The target is a DUF3316 domain-containing protein from Photobacterium.

Target sequence: MMIKLLSAVVLAGMSLSVQAFSWTSYQDTRHFTAAAGSDKAQVTQQGVSLSKTIQTATPRQLKRSLGIYDHGLRSRSVNVSQTQLVVQEFFTQSGTPQYQAIVKVSYNYDVQNRSRD

Starting binder: SEEEVEELIEELEDLLFVIFIQAQQAFAEVSVATLQSRGYSDEEAEAIVARVRRAREEFERAYERLKALLRSQ

Modelled complex:
């Protein structure tokens, strides 16, 4: 009785430990307003510059800038799959054009699958 | 130790990167259209935007200088 009970507990504990090291992958998108102003070429270039800056970021820089605070996050898994630049035109009440550049960042990260958090 | 200094420099570079990203968003949110919707005249809004643009340019220069300093270590 007691030896069989101890064996079942050990096997169950070992099984749970193996399961606790698996990961779930997430994909999400975040927007950054990169620039605004009256000069479309300048606004567009500032958007391109921010997009390139984000694409060269380290996983730690991405984690912090994207605000990824999940418990069990695998920090080195944070990566950018693509960026998109959107330049929008707005008009003031006087009809003067204004521009805004938005960088849309698509990114991935892995979180450890642990049920007891 | 030299290893501890290198780790601190990396932390400072990562912090500086986050500050840069957040500052760019804050600067970009100040626009003539946004200020007009809050009741500023065209003239007032343009003056504020010009001051914010100058502040952004000064920040970007300081950011590049700090980056260069950290990399020189």

All structures and binding effects here are computed estimates, which only experiments could confirm.

## Mutant 1

Q: If the D14N mutant were made, would it lose grip on the target?

A: Yes, its predicted grip loosens. In helix 1, D14 forms a salt bridge with target R60 and a hydrogen bond with target Q61. Asparagine loses both and merely rests against target Q61 and R64. Its shape is similar, so the missing negative charge is the likely cause. The starting binder remains the parent.

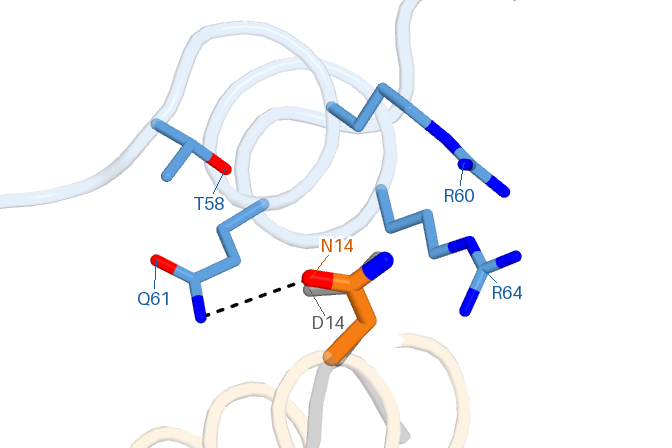
D14N near target R60, Q61 and R64, with the old side chain gray, the new one orange and target residues blue. In every panel, a dashed line is a polar contact in that particular model; the text goes by what most predictions agree on, which may be fewer bonds.

## Mutant 2

Q: Is E13Q with F17W and V32D affinity-enhancing, affinity-reducing or affinity-neutral?

A: Strongly affinity-reducing in the prediction, with no reliable binding arrangement. In the parent, F17 lies against target T53, A57 and Q61, while E13 and V32 only graze the target. Tryptophan's bulk or aspartate's charge may fit poorly, but the effects cannot be separated.

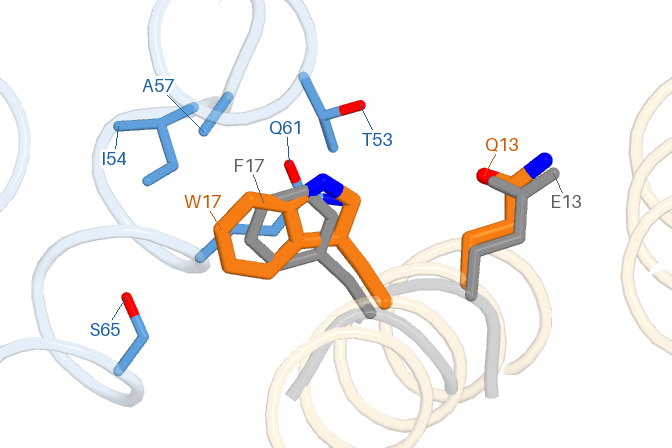
F17W and E13Q near target T53, A57 and Q61.

## Mutant 3

Q: My budget covers only mutants that improve binding. Does I21V with D42E and R53Q qualify?

A: It qualifies; predicted binding goes up. V21 keeps isoleucine's contact with target F32. In helix 3, D42 only brushed target S94, whereas the longer E42 hydrogen-bonds to target T92, S94 and T96. Q53 bonds to target Q46, where arginine had no lasting partner, and binder D14 adds a salt bridge to target R64. The new polar contacts plausibly help, and all three changes are kept.

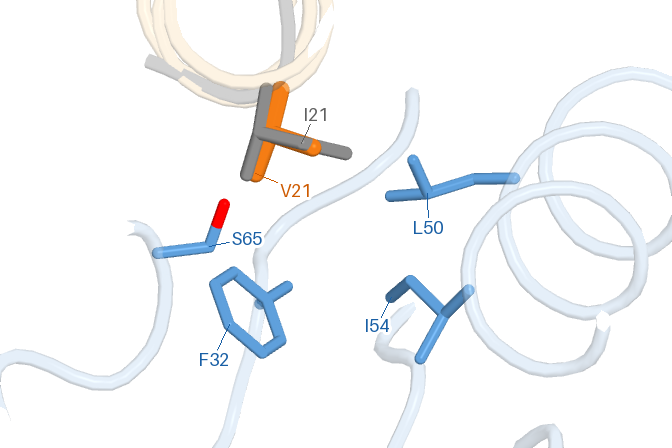
I21V near target F32, L50 and S65.

## Mutant 4

Q: Would D14Y with V32A and Q53A loosen the binder's grip?

A: Yes, the modelled grip loosens sharply. Tyrosine touches target R60, Q61 and R64 but makes none of aspartate's salt bridges or its hydrogen bond. The alanines give up contacts with target Q98 and Q46, and binder E11 loses its bridge to target R64. Any of these losses could contribute.

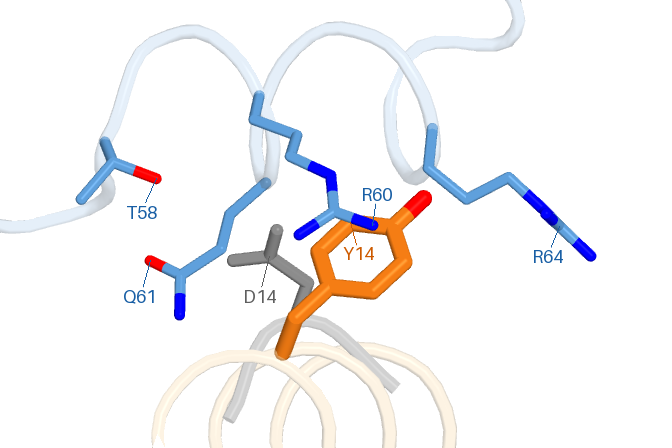
D14Y near target R60, Q61 and R64.

## Mutant 5

Q: How would you categorise L15S with F17V and L69I?

A: Affinity-enhancing, as computed. V17 retains only target Q61 from phenylalanine's partners, position 15 still skims target R64, and position 69 has no stable contact. Two salt bridges disappear, but binder V21 and A28 gain packing against target L50 and A34, respectively. Smaller side chains may let helix 1 settle differently. This becomes the parent.

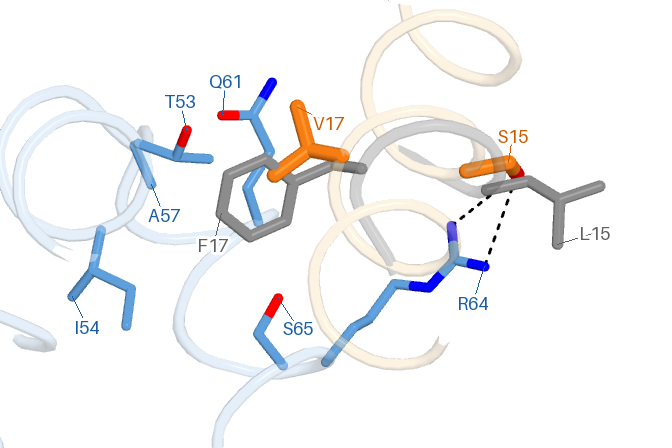
F17V and L15S near target T53, Q61 and R64.

## Mutant 6

Q: Does Q53E earn a place in a budget reserved for better binders?

A: It doesn't; predicted binding falls steeply. The parent's Q53 hydrogen-bonds to target Q46 and the backbone of target A36. Glutamate bonds to target Q42 instead, and binder A28 and R56 lose contacts along target A34 and A35. Unlike glutamine, charged glutamate cannot donate a hydrogen bond, which may explain the disruption.

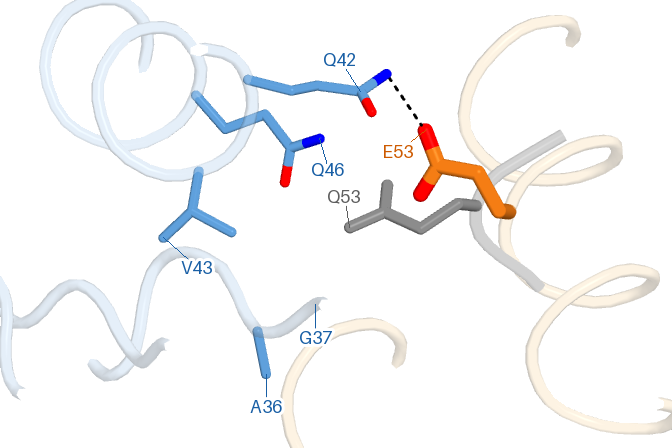
Q53E near target A36, Q42 and Q46.

## Mutant 7

Q: Would a mutant carrying D14E, V17Y and V21Y lose grip?

A: Yes, its predicted grip is far weaker, and its placement is uncertain. The parent's V21 nestles among target F32, L50 and S65, with V17 against target Q61. Two tyrosines may overcrowd this surface, and the longer acid at 14 may meet target R60 differently.

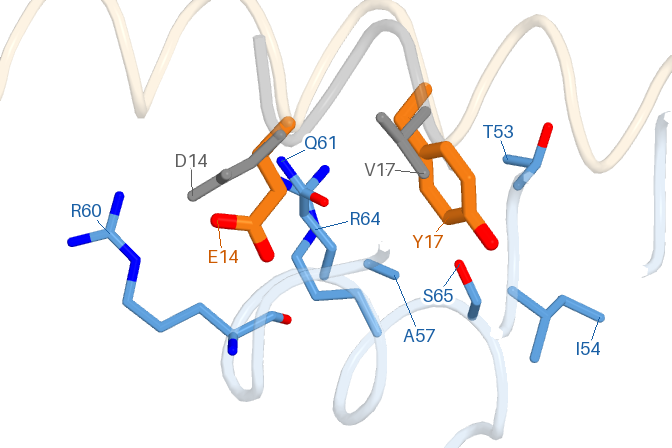
D14E and V17Y laid onto the parent's pose, near target T53, R60 and Q61.

## Mutant 8

Q: Is V32A affinity-enhancing, affinity-reducing or affinity-neutral?

A: Strongly affinity-reducing, by prediction. V32 in helix 2 leans on target Q98, a contact alanine cannot maintain. Binder E42 also loses its hold on target T92, suggesting that valine's bulk supports the neighbouring hydrogen bonds. This change may account for much of mutant 4's decline.

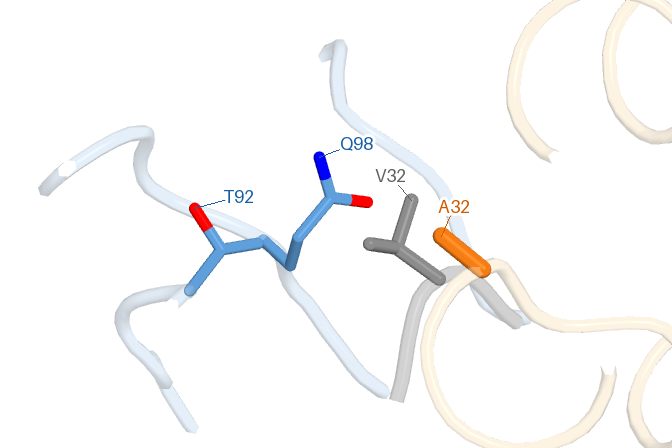
V32A near target T92 and Q98.

## Mutant 9

Q: I can only pay for improved binding. Does L66T qualify?

A: It doesn't; computed binding goes down. Neither residue at this helix 3 position holds on to the target, so contacts offer no explanation. Threonine favors helices less than leucine and might unsettle the binder's fold.

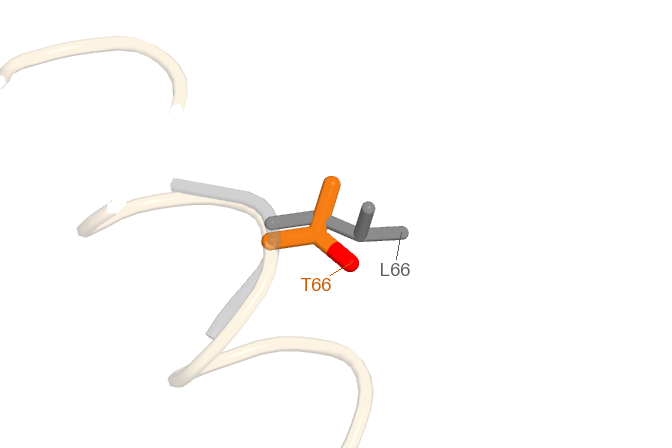
L66T, with no target residue close enough to draw.

## Mutant 10

Q: If S15W, R56T and Y63R were made together, would the grip slip?

A: Yes, considerably, in the model. T56 still touches target Q46 but loses arginine's bond to the backbone of target A34 and its packing on A35. W15 hardly engages target R64, and binder V21 and A28 shed contacts. Gains elsewhere, including a hydrogen bond from R63 to target T53, apparently cannot compensate.

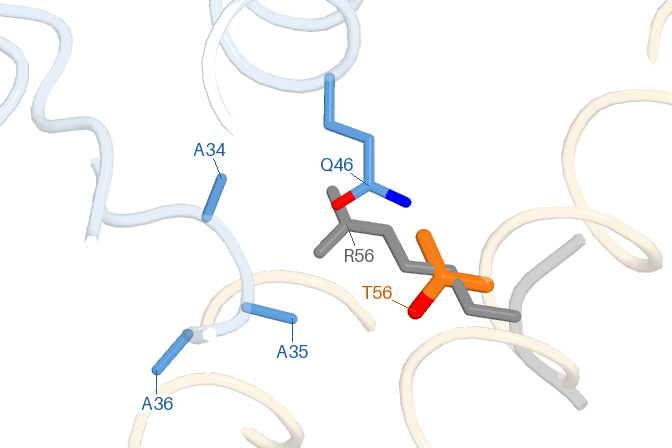
R56T near target A34, A35 and Q46.

## Mutant 11

Q: Which category fits V21N with Q24V and Y63H?

A: Affinity-reducing, by a wide predicted margin, and no dependable pose emerges. The parent's Q24 and Y63 make only glancing contacts. Suspicion therefore falls on polar asparagine replacing valine beside hydrophobic target F32 and L50, though that change is not tested alone.

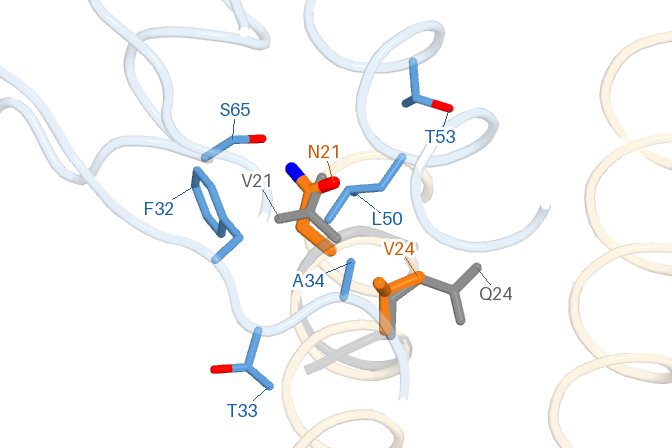
V21N and Q24V laid onto the parent's pose, near target F32, A34 and L50.

## Mutant 12

Q: With funds only for tighter binders, should I order A33L?

A: Yes; predicted binding rises. Alanine at this helix 2 position has no steady partner, whereas leucine reaches target F90. Covering an aromatic ring with a hydrophobic side chain likely supplies the gain. The parent now carries L33.

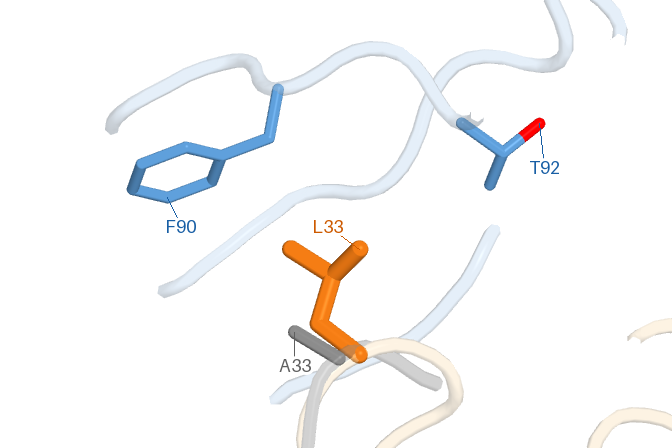
A33L near target F90 and T92.

## Mutant 13

Q: Would F20Y weaken the binder's hold?

A: No, its expected grip stays about the same. Both rings sit against target L50 and T53, so the added hydroxyl seems tolerated. Binder R56 gains a hydrogen bond to target Q46 without clear benefit. The parent keeps F20.

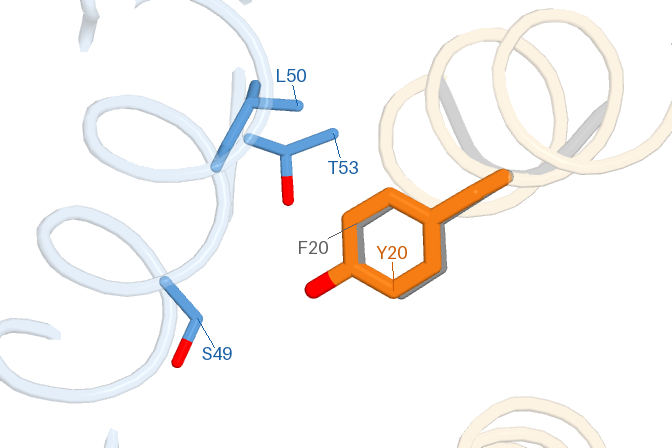
F20Y near target S49, L50 and T53.

## Mutant 14

Q: How would you categorise E13Q?

A: Roughly affinity-neutral in the prediction. Either side chain only brushes target Q61, so the charge seems unimportant. This points toward F17W or V32D as the trouble in mutant 2, although the parent has since changed. E13 stays.

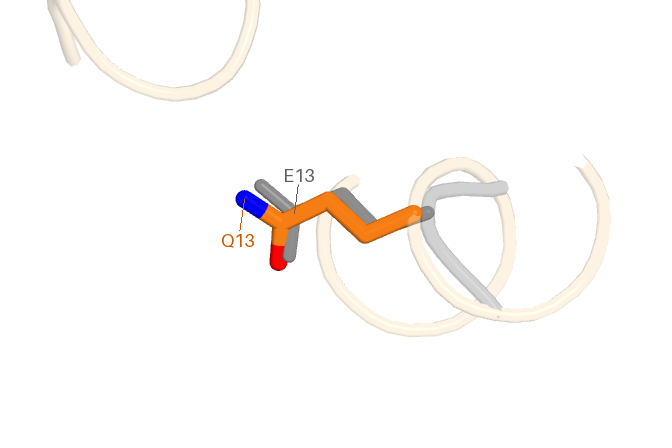
E13Q, with no target residue near enough to show.

## Mutant 15

Q: Does Q53N qualify if I fund only gains in binding?

A: It doesn't; modelled binding drops. Asparagine keeps the amide but is one carbon shorter, and the bonds to target A36 and Q46 both vanish. Binder A28 also slips off target A34. Reach evidently matters here as well as chemistry.

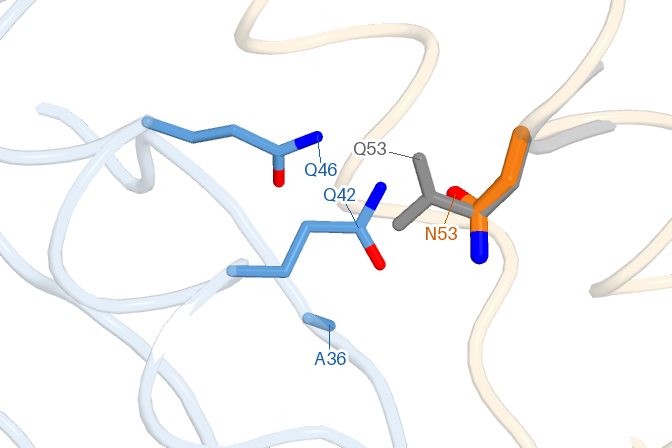
Q53N near target A36, Q42 and Q46.

## Mutant 16

Q: If E10R were made, would the binder lose grip?

A: No, its predicted grip is essentially unchanged. In this parent, E10 has only slight contact with target R60. Arginine brings a like charge close by, but may have room to flex at the interface's edge. E10 is retained.

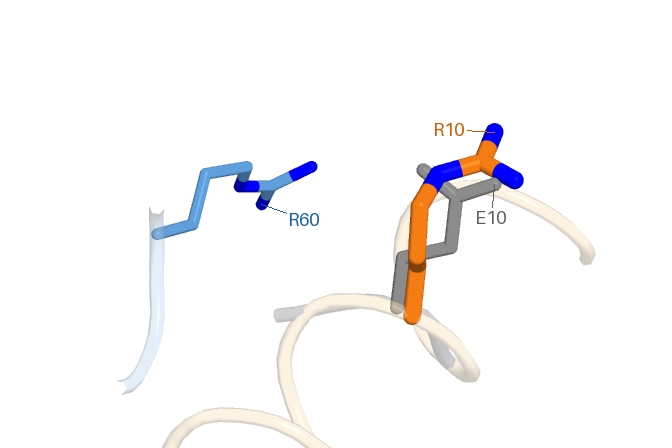
E10R near target R60.

## Mutant 17

Q: Is S15F with V21R and E42Q affinity-enhancing, affinity-reducing or affinity-neutral?

A: Heavily affinity-reducing, as computed, with no trustworthy docking. S15 is peripheral, but arginine puts a long, charged chain where valine met target F32 and L50. Glutamine also removes the charge from the residue bonding to target T92, S94 and T96. Either could be responsible.

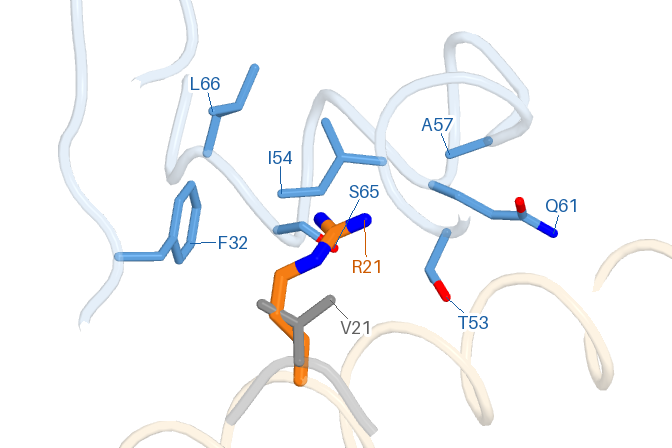
V21R laid onto the parent's pose, near target F32, T53 and S65.

## Mutant 18

Q: My budget is for improvements only. Does E42I qualify?

A: It doesn't; expected binding declines. Isoleucine still touches target T92 but cannot hydrogen-bond to the hydroxyls of target T92, S94 and T96. Binder A28 also loses target A34. Packing alone appears a poor substitute at this polar patch.

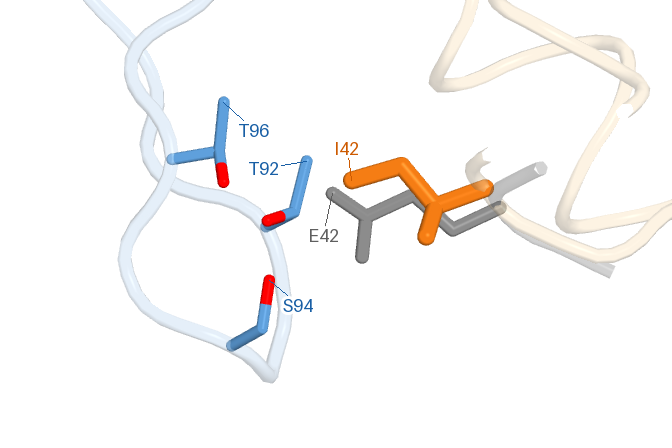
E42I near target T92, S94 and T96.

## Mutant 19

Q: Would the Q24A mutant lose grip on the target?

A: No, its predicted grip tightens. Q24 in helix 1 only skims target T33 and A34, while alanine packs against target L50. A small, nonpolar, helix-friendly residue probably fits this spot more closely. The change is kept.

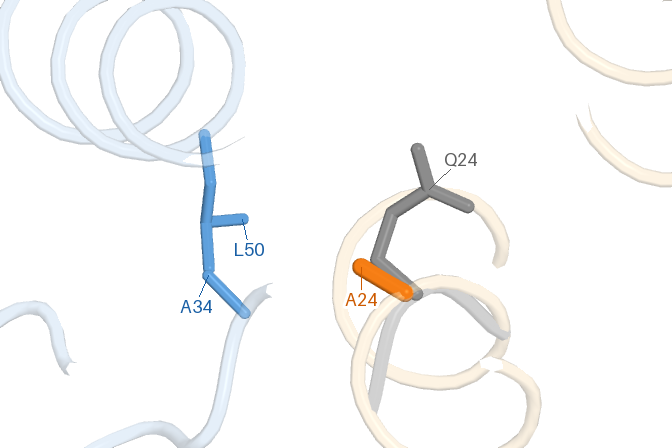
Q24A near target A34 and L50.

## What this target wants

The best design carries L15S, F17V, I21V, Q24A, A33L, D42E, R53Q and L69I. It has a confidently modelled interface and is predicted to bind far better than the starting binder.

Final binder: SEEEVEELIEELEDSLVVIFVQAAQAFAEVSVLTLQSRGYSEEEAEAIVARVQRAREEFERAYERLKAILRSQ

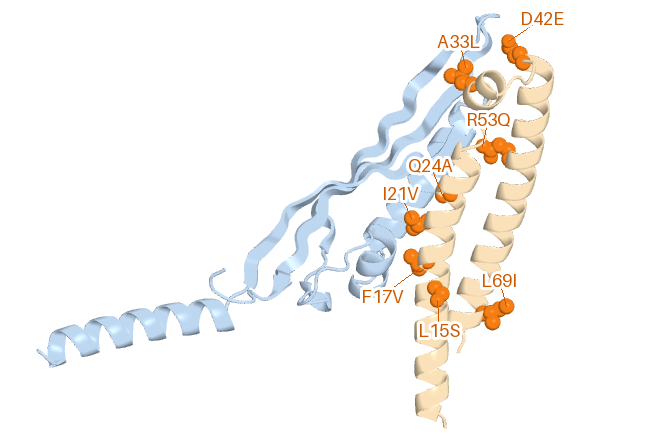
The final complex, with the target pale blue, the binder pale orange and changed side chains as orange spheres.

Along binder helix 1, the predictions favor aspartate at 14 for target R60 and Q61, and an aromatic ring at 20 against target L50 and T53. Compact, nonpolar V17, V21 and A24 suit the surface formed by target Q61, F32 and L50. In helix 2, they favor hydrophobic side chains with enough reach: V32 for target Q98 and L33 for target F90.

Helix 3 supplies the favored polar partners: E42 for the hydroxyls of target T92, S94 and T96, Q53 for target A36 and Q46, and R56 for the backbone of target A34.

The predictions argue against neutralising binder D14, shrinking V32, shortening or charging Q53, making E42 hydrophobic, or putting threonine at 66. Bulky residues at 17 and bulky or polar ones at 21 also look risky, though that evidence comes from combined changes. Binder positions 10 and 13 appear more forgiving.